# Fitting a nanobody to an NTF2 fold

A phenylalanine is the only aromatic residue in this site, a stretch of largely nonpolar strands on an NTF2 fold domain-containing protein from Microvirga aerophila. The binder is a nanobody.

Target sequence: MTSSALAQVPAEVEACRLSGLTALKERSPSIEHLTFDMESLAISKANTRVEDTPIRMVIMGEAYLQREKSDKPNRFVCLVSDKGKVVLTFFTEQ

Starting nanobody: EVQLVESGGGLVQPGGSLRLSCAASGRTSGVILMGWFRQAPGQEREFVALIVTVVGIIDYSDSAKGRFTISRDNAKNTVYLQMNSLKPEDTGVYFCAAQRLFRSTFQYWGQGTQVTVSS

Backbone model:
């Protein structure tokens, strides 16, 4: 049994990936690839806001920031608004 | 502008505990991410812990897991780092950092608080 929320996730996940790649290039222009580990994804609902931006979805998981997968991925957090726009993509250590 | 002030550092013996505080002031309503970083002499600043303020999601570096706990007091715009089972390797300056919505990096940093773990 699949949840209807899971059926809609690929668009938001791709938005997080694209937004994340843009954010990484601002800090490290040599980064050309960002790949999410789809098996690592955790997706949850949110019912909150920051200033006047409602936050609807939180996506967390592991990502690879290199042209080839390394033995140690980075963890990321991505927040998505009620309009499907990425509000935050952040990468933690690795 | 967001101002961050850390406190709670000090000298402690191995195995001891410390609780760091980071008080945020100014235009804090748009702050969506807060975290702790540390820097030992001669080394680059490294991630320790973060909290996503509006949803309470928390992440830790591998070195912090199981020993450190990040928490937040929403009413006071204050983030805490409880550090237990401290080791000499935890010695360094601990910085609080904050990031506003629609930004790609931490924009605001505190002055840092020194933590020294030594027998």
């Amino acid at each position: 049994m699949t949840s209807s929320a899971l059926a809609q996730v690929p668009a938001e996940v791709e938005a997080c990936r694209l937004s994340g790649l843009t954010a990484l290039k601002e800090r490290s222009p040599s980064i050309e690839h960002l790949t999410f580990d789809m098996e690592s994804l955790a997706i949850s609902k949110a019912n909150t806001r920051v200033e006047d931006t409602p936050i609807r979805m939180v996506i967390m998981g592991e990502a690879y920031l290199q042209r080839e997968k390394s033995d140690k991925p980075n963890r990321f957090v991505c927040l998505v608004s009620d309009k499907g726009k990425v509000v935050l993509t952040f990468f933690t250590e690795q | 502008e967001v101002q961050l002030v850390e406190s709670g550092g000090g000298l402690v013996q191995p195995g001891g505990s410390l609780r760091l505080s980071c008080a945020a002031s100014g235009r804090t309503s748009g702050v969506i991410l807060m975290g702790w970083f540390r820097q030992a002499p001669g080394q680059e600043r490294e991630f320790v812990a973060l909290i996503v303020t509006v949803v309470g999601i928390i992440d830790y570096s591998d070195s912090a897991k199981g020993r450190f706990t990040i928490s937040r007091d929403n009413a006071k715009n204050t983030v805490y780092l409880q550090m237990n089972s401290l080791k000499p390797e935890d010695t360094g300056v601990y910085f609080c950092a904050a990031q506003r919505l629609f930004r790609s990096t931490f924009q605001y940093w505190g002055q840092g608080t020194q933590v020294t773990v030594s027998s």

All structures and outcomes here come from prediction rather than measurement, and real binding may differ. Numbering is sequential along each chain, not by an antibody scheme. Residues belong to the nanobody unless marked as the target's. Each candidate is compared with the parent sequence, the best design so far.

## Candidate 1

Problem. Is the variant with Ser29 to Asn and Thr105 to Tyr a predicted upgrade or downgrade?

Solution. Neither; it is a sideways move, and the parent sequence stays. In CDR1, Asn29 loses serine's hydrogen bond to target Glu51. In CDR3, Tyr105 rests against target Arg27 as threonine does, while Ser104 loses its hydrogen bond to target Glu26. Neither bond seems indispensable.

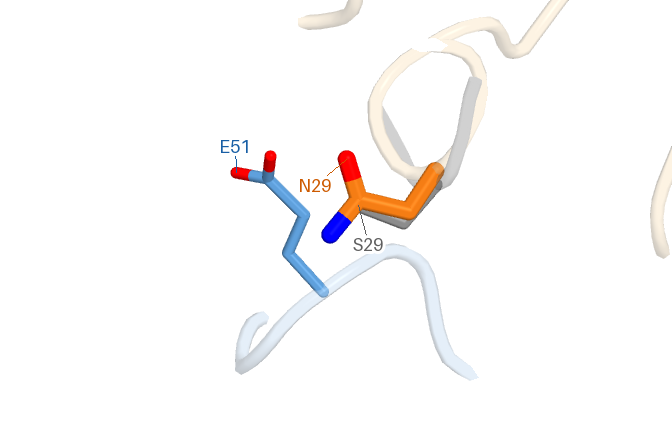
Ser29 to Asn beside target Glu51, with the old side chain gray, the new one orange and target residues blue. Only one of the repeated predictions is pictured each time, with dashes for its possible hydrogen bonds; a bond that most other predictions lack is treated as absent in the text.

## Candidate 2

Problem. Does Ile32 to Val gain or lose predicted affinity?

Solution. It gains a great deal and becomes the parent sequence. This CDR1 residue keeps target Val50 and Leu79 but releases target Leu88. Elsewhere, Leu33 and Leu50 reach target Val77, and Leu101 trades target Glu51 for Thr53. Removing one carbon probably lets the neighboring nonpolar side chains settle more snugly against the strands.

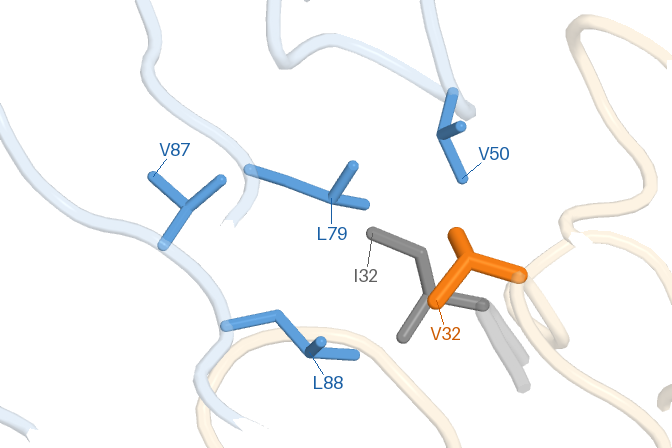
Ile32 to Val among target Val50, Leu79, Val87 and Leu88.

## Candidate 3

Problem. Do Leu101 to Gly and Phe106 to Leu leave modelled binding better or worse?

Solution. Worse, so both are dropped. Leu101 in CDR3 covers target Val50, Thr53, Ile55 and Val87, whereas glycine, lacking a side chain, holds no lasting contact. Leu106 still meets target Phe90. The uncovered patch is the likelier cost, though the substitutions are not separated.

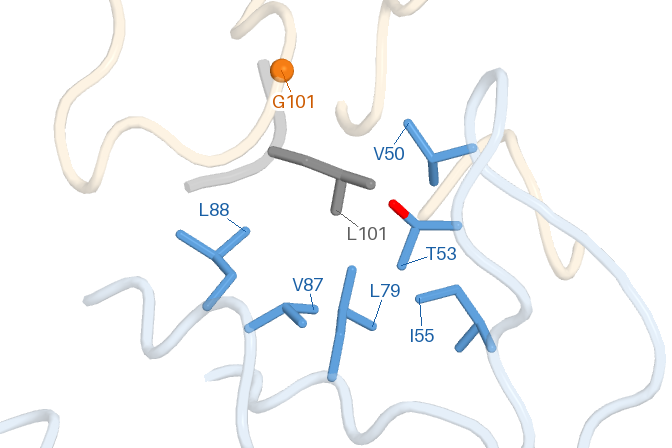
Leu101 to Gly near target Val50, Thr53, Ile55 and Val87.

## Candidate 4

Problem. Are Gly30 to Asn, Val54 to Gln and Leu101 to Asp expected to make the nanobody stick better?

Solution. No, predicted binding is far worse, and the parent sequence stands. The model cannot place this variant reliably, so its contacts are unknown. In the parent, Gly30 grazes target Val50 and Glu51, Val54 in CDR2 lies against target Thr48 and Val50, and Leu101 covers its patch. Polar and charged groups plausibly suit these largely nonpolar spots poorly.

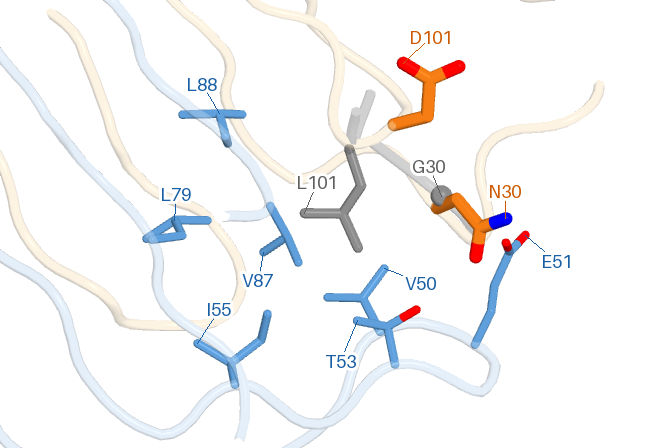
Leu101 to Asp and Gly30 to Asn, laid onto the parent's pose near target Val50, Glu51 and Val87.

## Candidate 5

Problem. Is the variant with Arg27 to Met, Ser29 to Arg and Ser104 to Asp a weaker or stronger partner?

Solution. Much weaker, by prediction, and it is discarded. Met27 cannot form the salt bridge from CDR1 to target Glu51, and Arg29 only brushes that glutamate, to which serine hydrogen-bonds. Asp104 loses serine's contact with target Ala23. Any of the three may contribute.

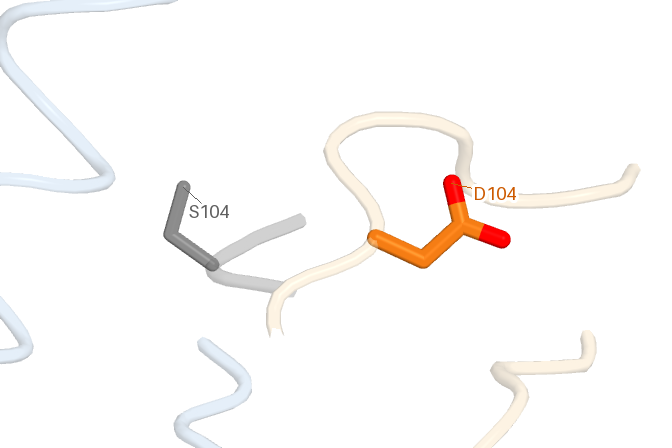
Ser104 to Asp, with the old binder laid onto the new pose and no target residue close enough to draw.

## Candidate 6

Problem. Do Leu33 to Trp, Gln99 to Tyr and Leu101 to Trp give a stronger predicted binder than the parent sequence?

Solution. No, a far weaker one, which is set aside. Trp33 in CDR1 keeps target Phe90 but loses Val77. Tyr99 in CDR3 adds target Phe90 but gives up glutamine's hydrogen bond to the backbone of target Thr89. Trp101 exchanges target Thr53 and Ile55 for Leu88. The whole pose shifts, suggesting that three large rings do not fit together.

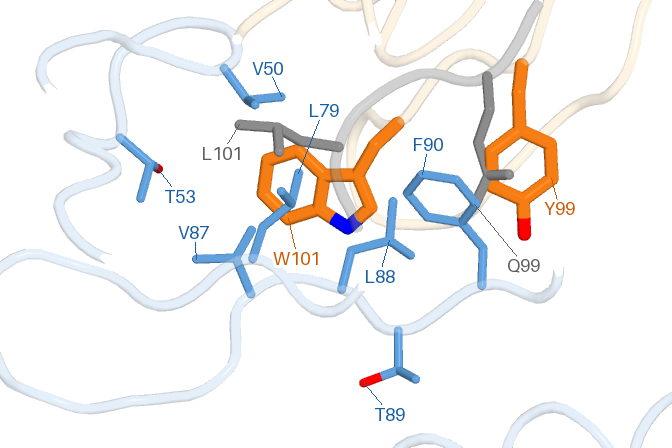
Leu101 to Trp and Gln99 to Tyr near target Val50, Val87, Leu88 and Phe90.

## Candidate 7

Problem. Is the variant with Arg27 to His, Gln99 to Ile and Thr105 to Gln an upgrade or a downgrade?

Solution. A predicted upgrade, and all three carry forward. His27 gives up the salt bridge to target Glu51. Ile99 stays against target Leu88 without the hydrogen bond to target Thr89, and Gln105 keeps the contact with target Arg27. Isoleucine may be a better match for the greasy leucine, but the contacts do not explain the gain.

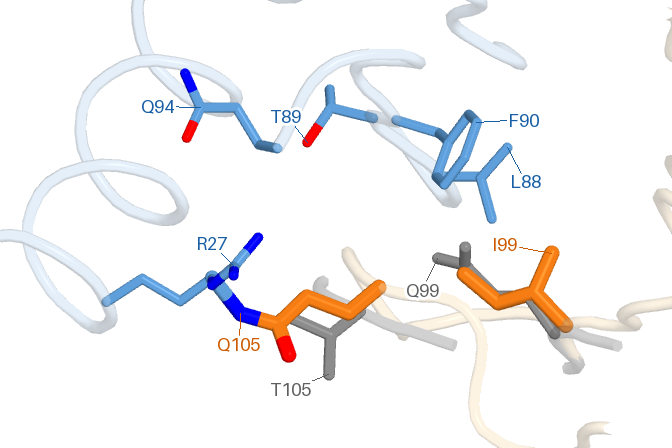
Thr105 to Gln and Gln99 to Ile near target Arg27, Leu88, Thr89 and Phe90.

## Candidate 8

Problem. With Ser29 to Glu, Ile99 to Arg and Ser104 to Met, is modelled affinity gained or lost?

Solution. Much is lost, and the parent sequence remains. No dependable pose emerges. Judging from the parent, Glu29 would bring a like charge toward target Glu51, and Arg99 would put a charge beside target Leu88. Met104 replaces a serine that only skims the target.

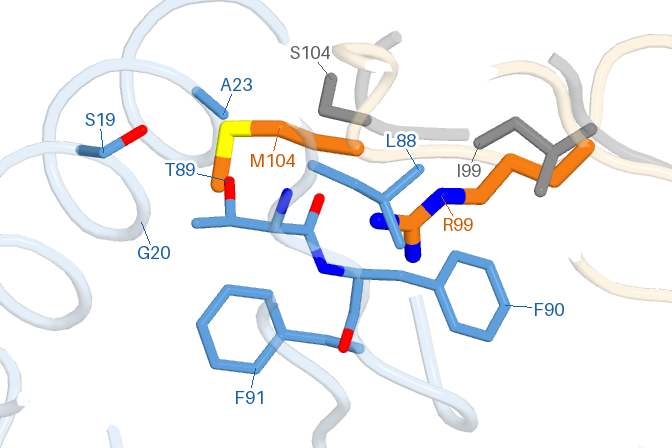
Ser104 to Met and Ile99 to Arg, laid onto the parent's pose near target Ala23, Leu88 and Phe90.

## Candidate 9

Problem. Does Arg103 to Glu leave predicted binding better or worse?

Solution. Neither; it looks about equal, so arginine stays. Both side chains at this CDR3 position make only glancing contact with target Leu88 and Thr89, which probably explains why reversing the charge matters so little.

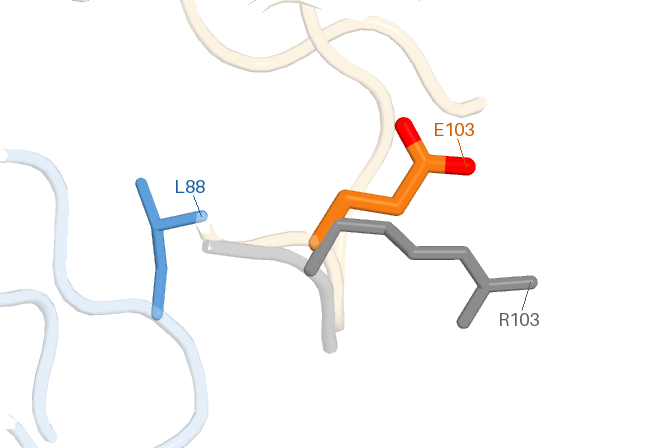
Arg103 to Glu near target Leu88.

## Candidate 10

Problem. Should Gly30 to Ser make the nanobody stick better?

Solution. No, computed binding stays roughly where it is, and glycine is kept. Serine, like glycine, hardly reaches target Val50 and Glu51. This edge of CDR1 seems to have room for a small side chain but little use for it.

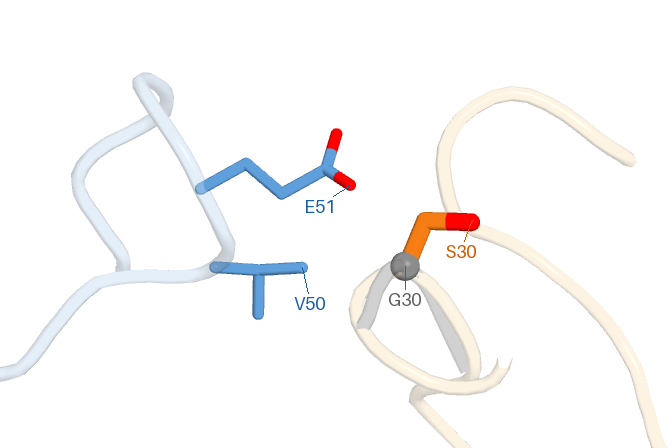
Gly30 to Ser near target Val50 and Glu51.

## Candidate 11

Problem. Do Val32 to Pro, Ile58 to Leu and Arg100 to Lys make a weaker or stronger partner?

Solution. Apparently neither, in the model, and the parent sequence holds. Pro32, compact and nonpolar like valine, keeps target Val50 and Leu79, while Leu33 takes over its contact with target Leu88. The other two are conservative substitutions at the fringe, with Leu58 near target Met60 and Lys100 near target Leu88.

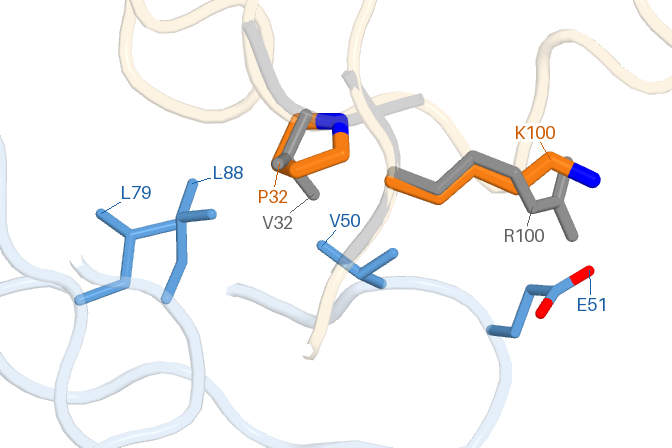
Val32 to Pro and Arg100 to Lys near target Val50, Glu51, Leu79 and Leu88.

## Candidate 12

Problem. Does Ile99 to Arg alone give a stronger binder than the parent sequence?

Solution. No, it is predicted to be far weaker, and isoleucine stays. Arginine keeps target Leu88, adds Phe90 and hydrogen-bonds to the target's Thr89 backbone. Yet Leu33, Asp59 and Leu101 lose their packing against target Val77, Arg75 and Thr53, respectively. A long, charged side chain here seems to unsettle the wider interface, and could by itself account for candidate 8.

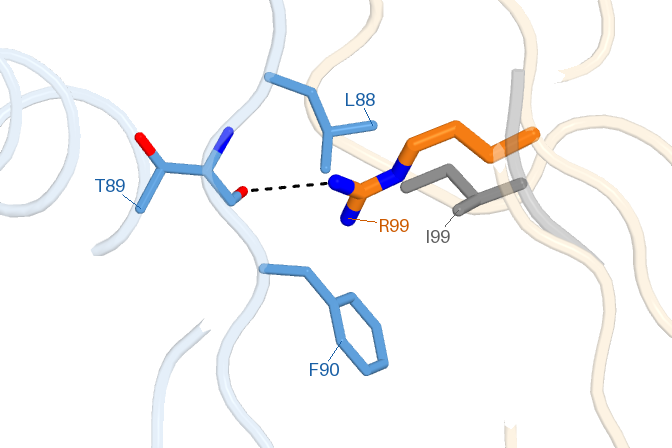
Ile99 to Arg beside target Leu88, Thr89 and Phe90.

## Candidate 13

Problem. Taken together, are Leu50 to Asn, Asp59 to Gly and Leu101 to Met an upgrade or a downgrade?

Solution. A large predicted downgrade, so none is kept. In CDR2, Asn50 loses leucine's contact with target Val77, and Gly59 forfeits both the salt bridge to target Arg75 and the contact with target Met60. Met101 keeps target Val50 and adds Glu51 but leaves Thr53, Ile55 and Val87. With three footholds altered, the blame cannot be divided.

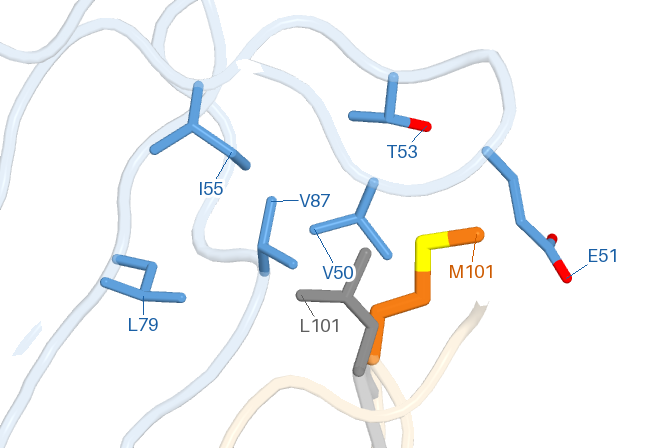
Leu101 to Met near target Val50, Glu51, Thr53 and Val87.

## Candidate 14

Problem. Does the variant with Ile58 to Thr and Phe106 to Lys gain or lose affinity?

Solution. It gains predicted affinity and becomes the parent sequence. Thr58 in CDR2 remains at the edge of target Met60. Lys106 lets go of target Phe90, which Ile99 and framework Phe37 now meet, and Phe37 also reaches target Thr92. This repacking may outweigh the loss of Phe102's backbone hydrogen bond with target Val87 and of Leu101's contacts with target Val50 and Ile55. Neither substitution is tested alone.

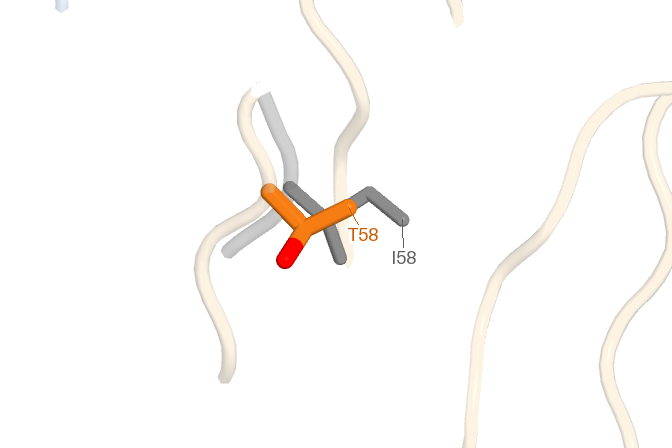
Ile58 to Thr, with no target residue close enough to draw.

## Candidate 15

Problem. Is binding expected to be better or worse with Ile99 to Phe, Leu101 to Gln and Gln105 to Leu?

Solution. Worse in the model, and the parent sequence is retained. Phe99 and Leu105 keep the contacts with target Phe90 and Leu88, respectively. Gln101 leaves target Thr53 and Val87 for Val50, while Ser29 loses target Glu51 and Val32 loses target Leu79. The changes in CDR3 seem to disturb CDR1 as well.

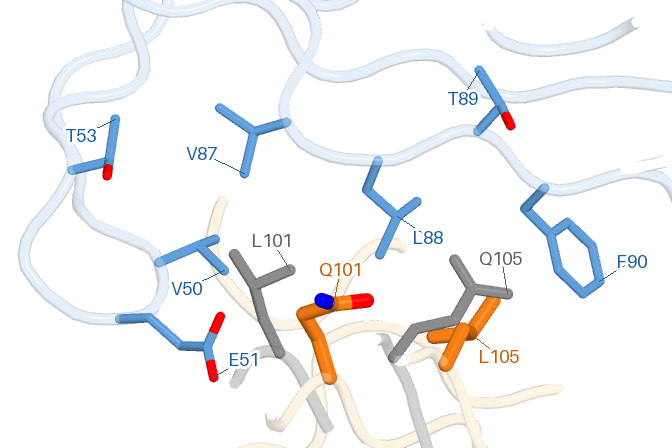
Leu101 to Gln and Gln105 to Leu near target Val50, Thr53, Val87 and Leu88.

## Candidate 16

Problem. Do Ser29 to Tyr, Leu33 to Phe and Ile99 to Leu help the nanobody stick?

Solution. No, predicted binding is far worse, and all are dropped. Tyr29 loses the hydrogen bond to target Glu51. Phe33 holds target Phe90 but misses Val77, as tryptophan does in candidate 6. Leu99 adds target Leu88, while Phe37 comes away from target Phe90. Added bulk in CDR1 is a plausible cause.

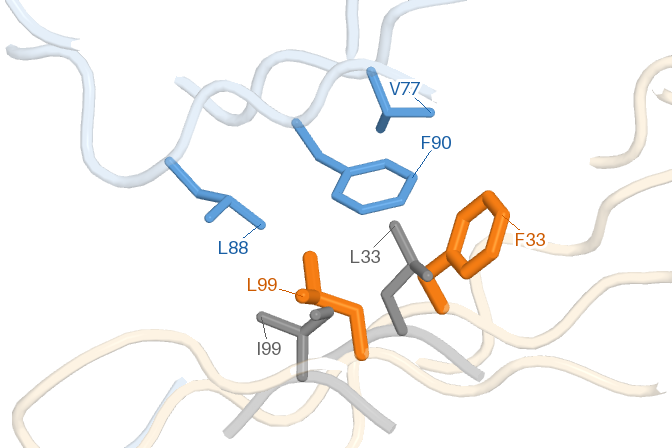
Leu33 to Phe and Ile99 to Leu near target Val77, Leu88 and Phe90.

## Candidate 17

Problem. Is the variant with Gly30 to Ile, Val52 to Tyr and Val54 to Thr a weaker or stronger partner?

Solution. Far weaker, the prediction suggests, so the parent sequence stays. No trustworthy placement is found. Ile30 adds bulk near target Val50 and Glu51. In CDR2, Tyr52 may crowd target Val58, Met60, Val77 and Leu79, which valine just skirts, and Thr54 brings a hydroxyl toward target Val50. Their separate effects are unknown.

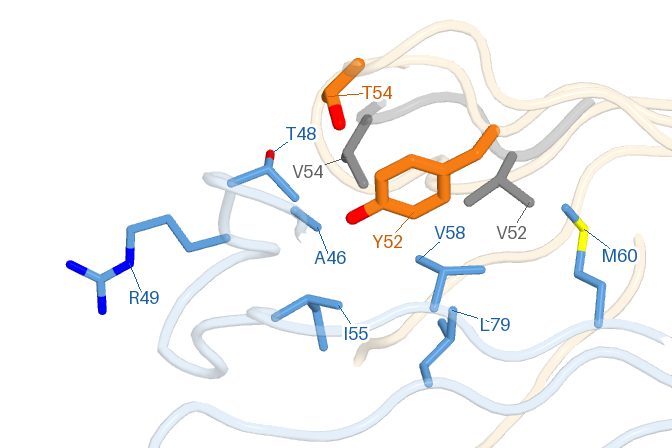
Val52 to Tyr and Val54 to Thr, laid onto the parent's pose near target Thr48, Val58, Met60 and Leu79.

## What this target wants

The best design is candidate 14, predicted to bind far better than the start, with a confidently modelled interface. It carries Arg27 to His, Ile32 to Val, Ile58 to Thr, Gln99 to Ile, Thr105 to Gln and Phe106 to Lys.

Final nanobody: EVQLVESGGGLVQPGGSLRLSCAASGHTSGVVLMGWFRQAPGQEREFVALIVTVVGITDYSDSAKGRFTISRDNAKNTVYLQMNSLKPEDTGVYFCAAIRLFRSQKQYWGQGTQVTVSS

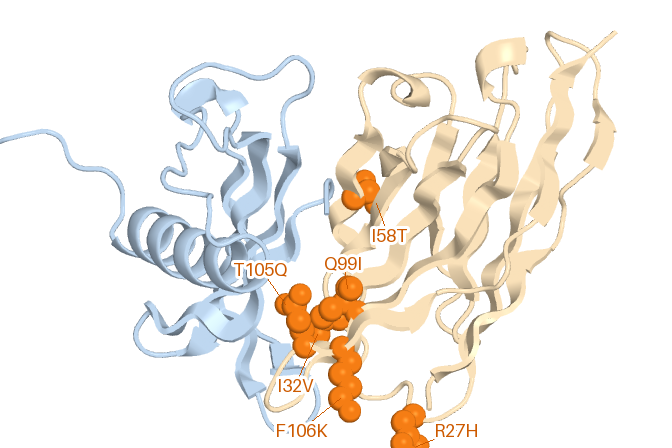
The final complex, with the target pale blue, the binder pale orange and side chains that differ from the start as orange spheres.

The predictions favor modestly sized nonpolar side chains across the strands. The clearest case is Val32, against target Val50 and Leu79. Leu33 and Leu50 meet target Val77, Val54 meets target Thr48 and Val50, Ile57 meets target Val58 and Met60, and Leu101 meets target Thr53 and Val87. Target Phe90 is surrounded by Leu33, Phe37 and Ile99.

Among polar contacts, the best design keeps Asp59's salt bridge to target Arg75 and Ser29's hydrogen bond to target Glu51, though neither is shown to be essential. Position 103 tolerates charge reversal, and position 30 accepts serine.

Above all, the predictions argue against arginine at 99. Less certainly, because these come only in combinations, they disfavor aromatic rings at 33 and 52, large side chains at 29, polar residues at 50 and 54, and replacing Leu101.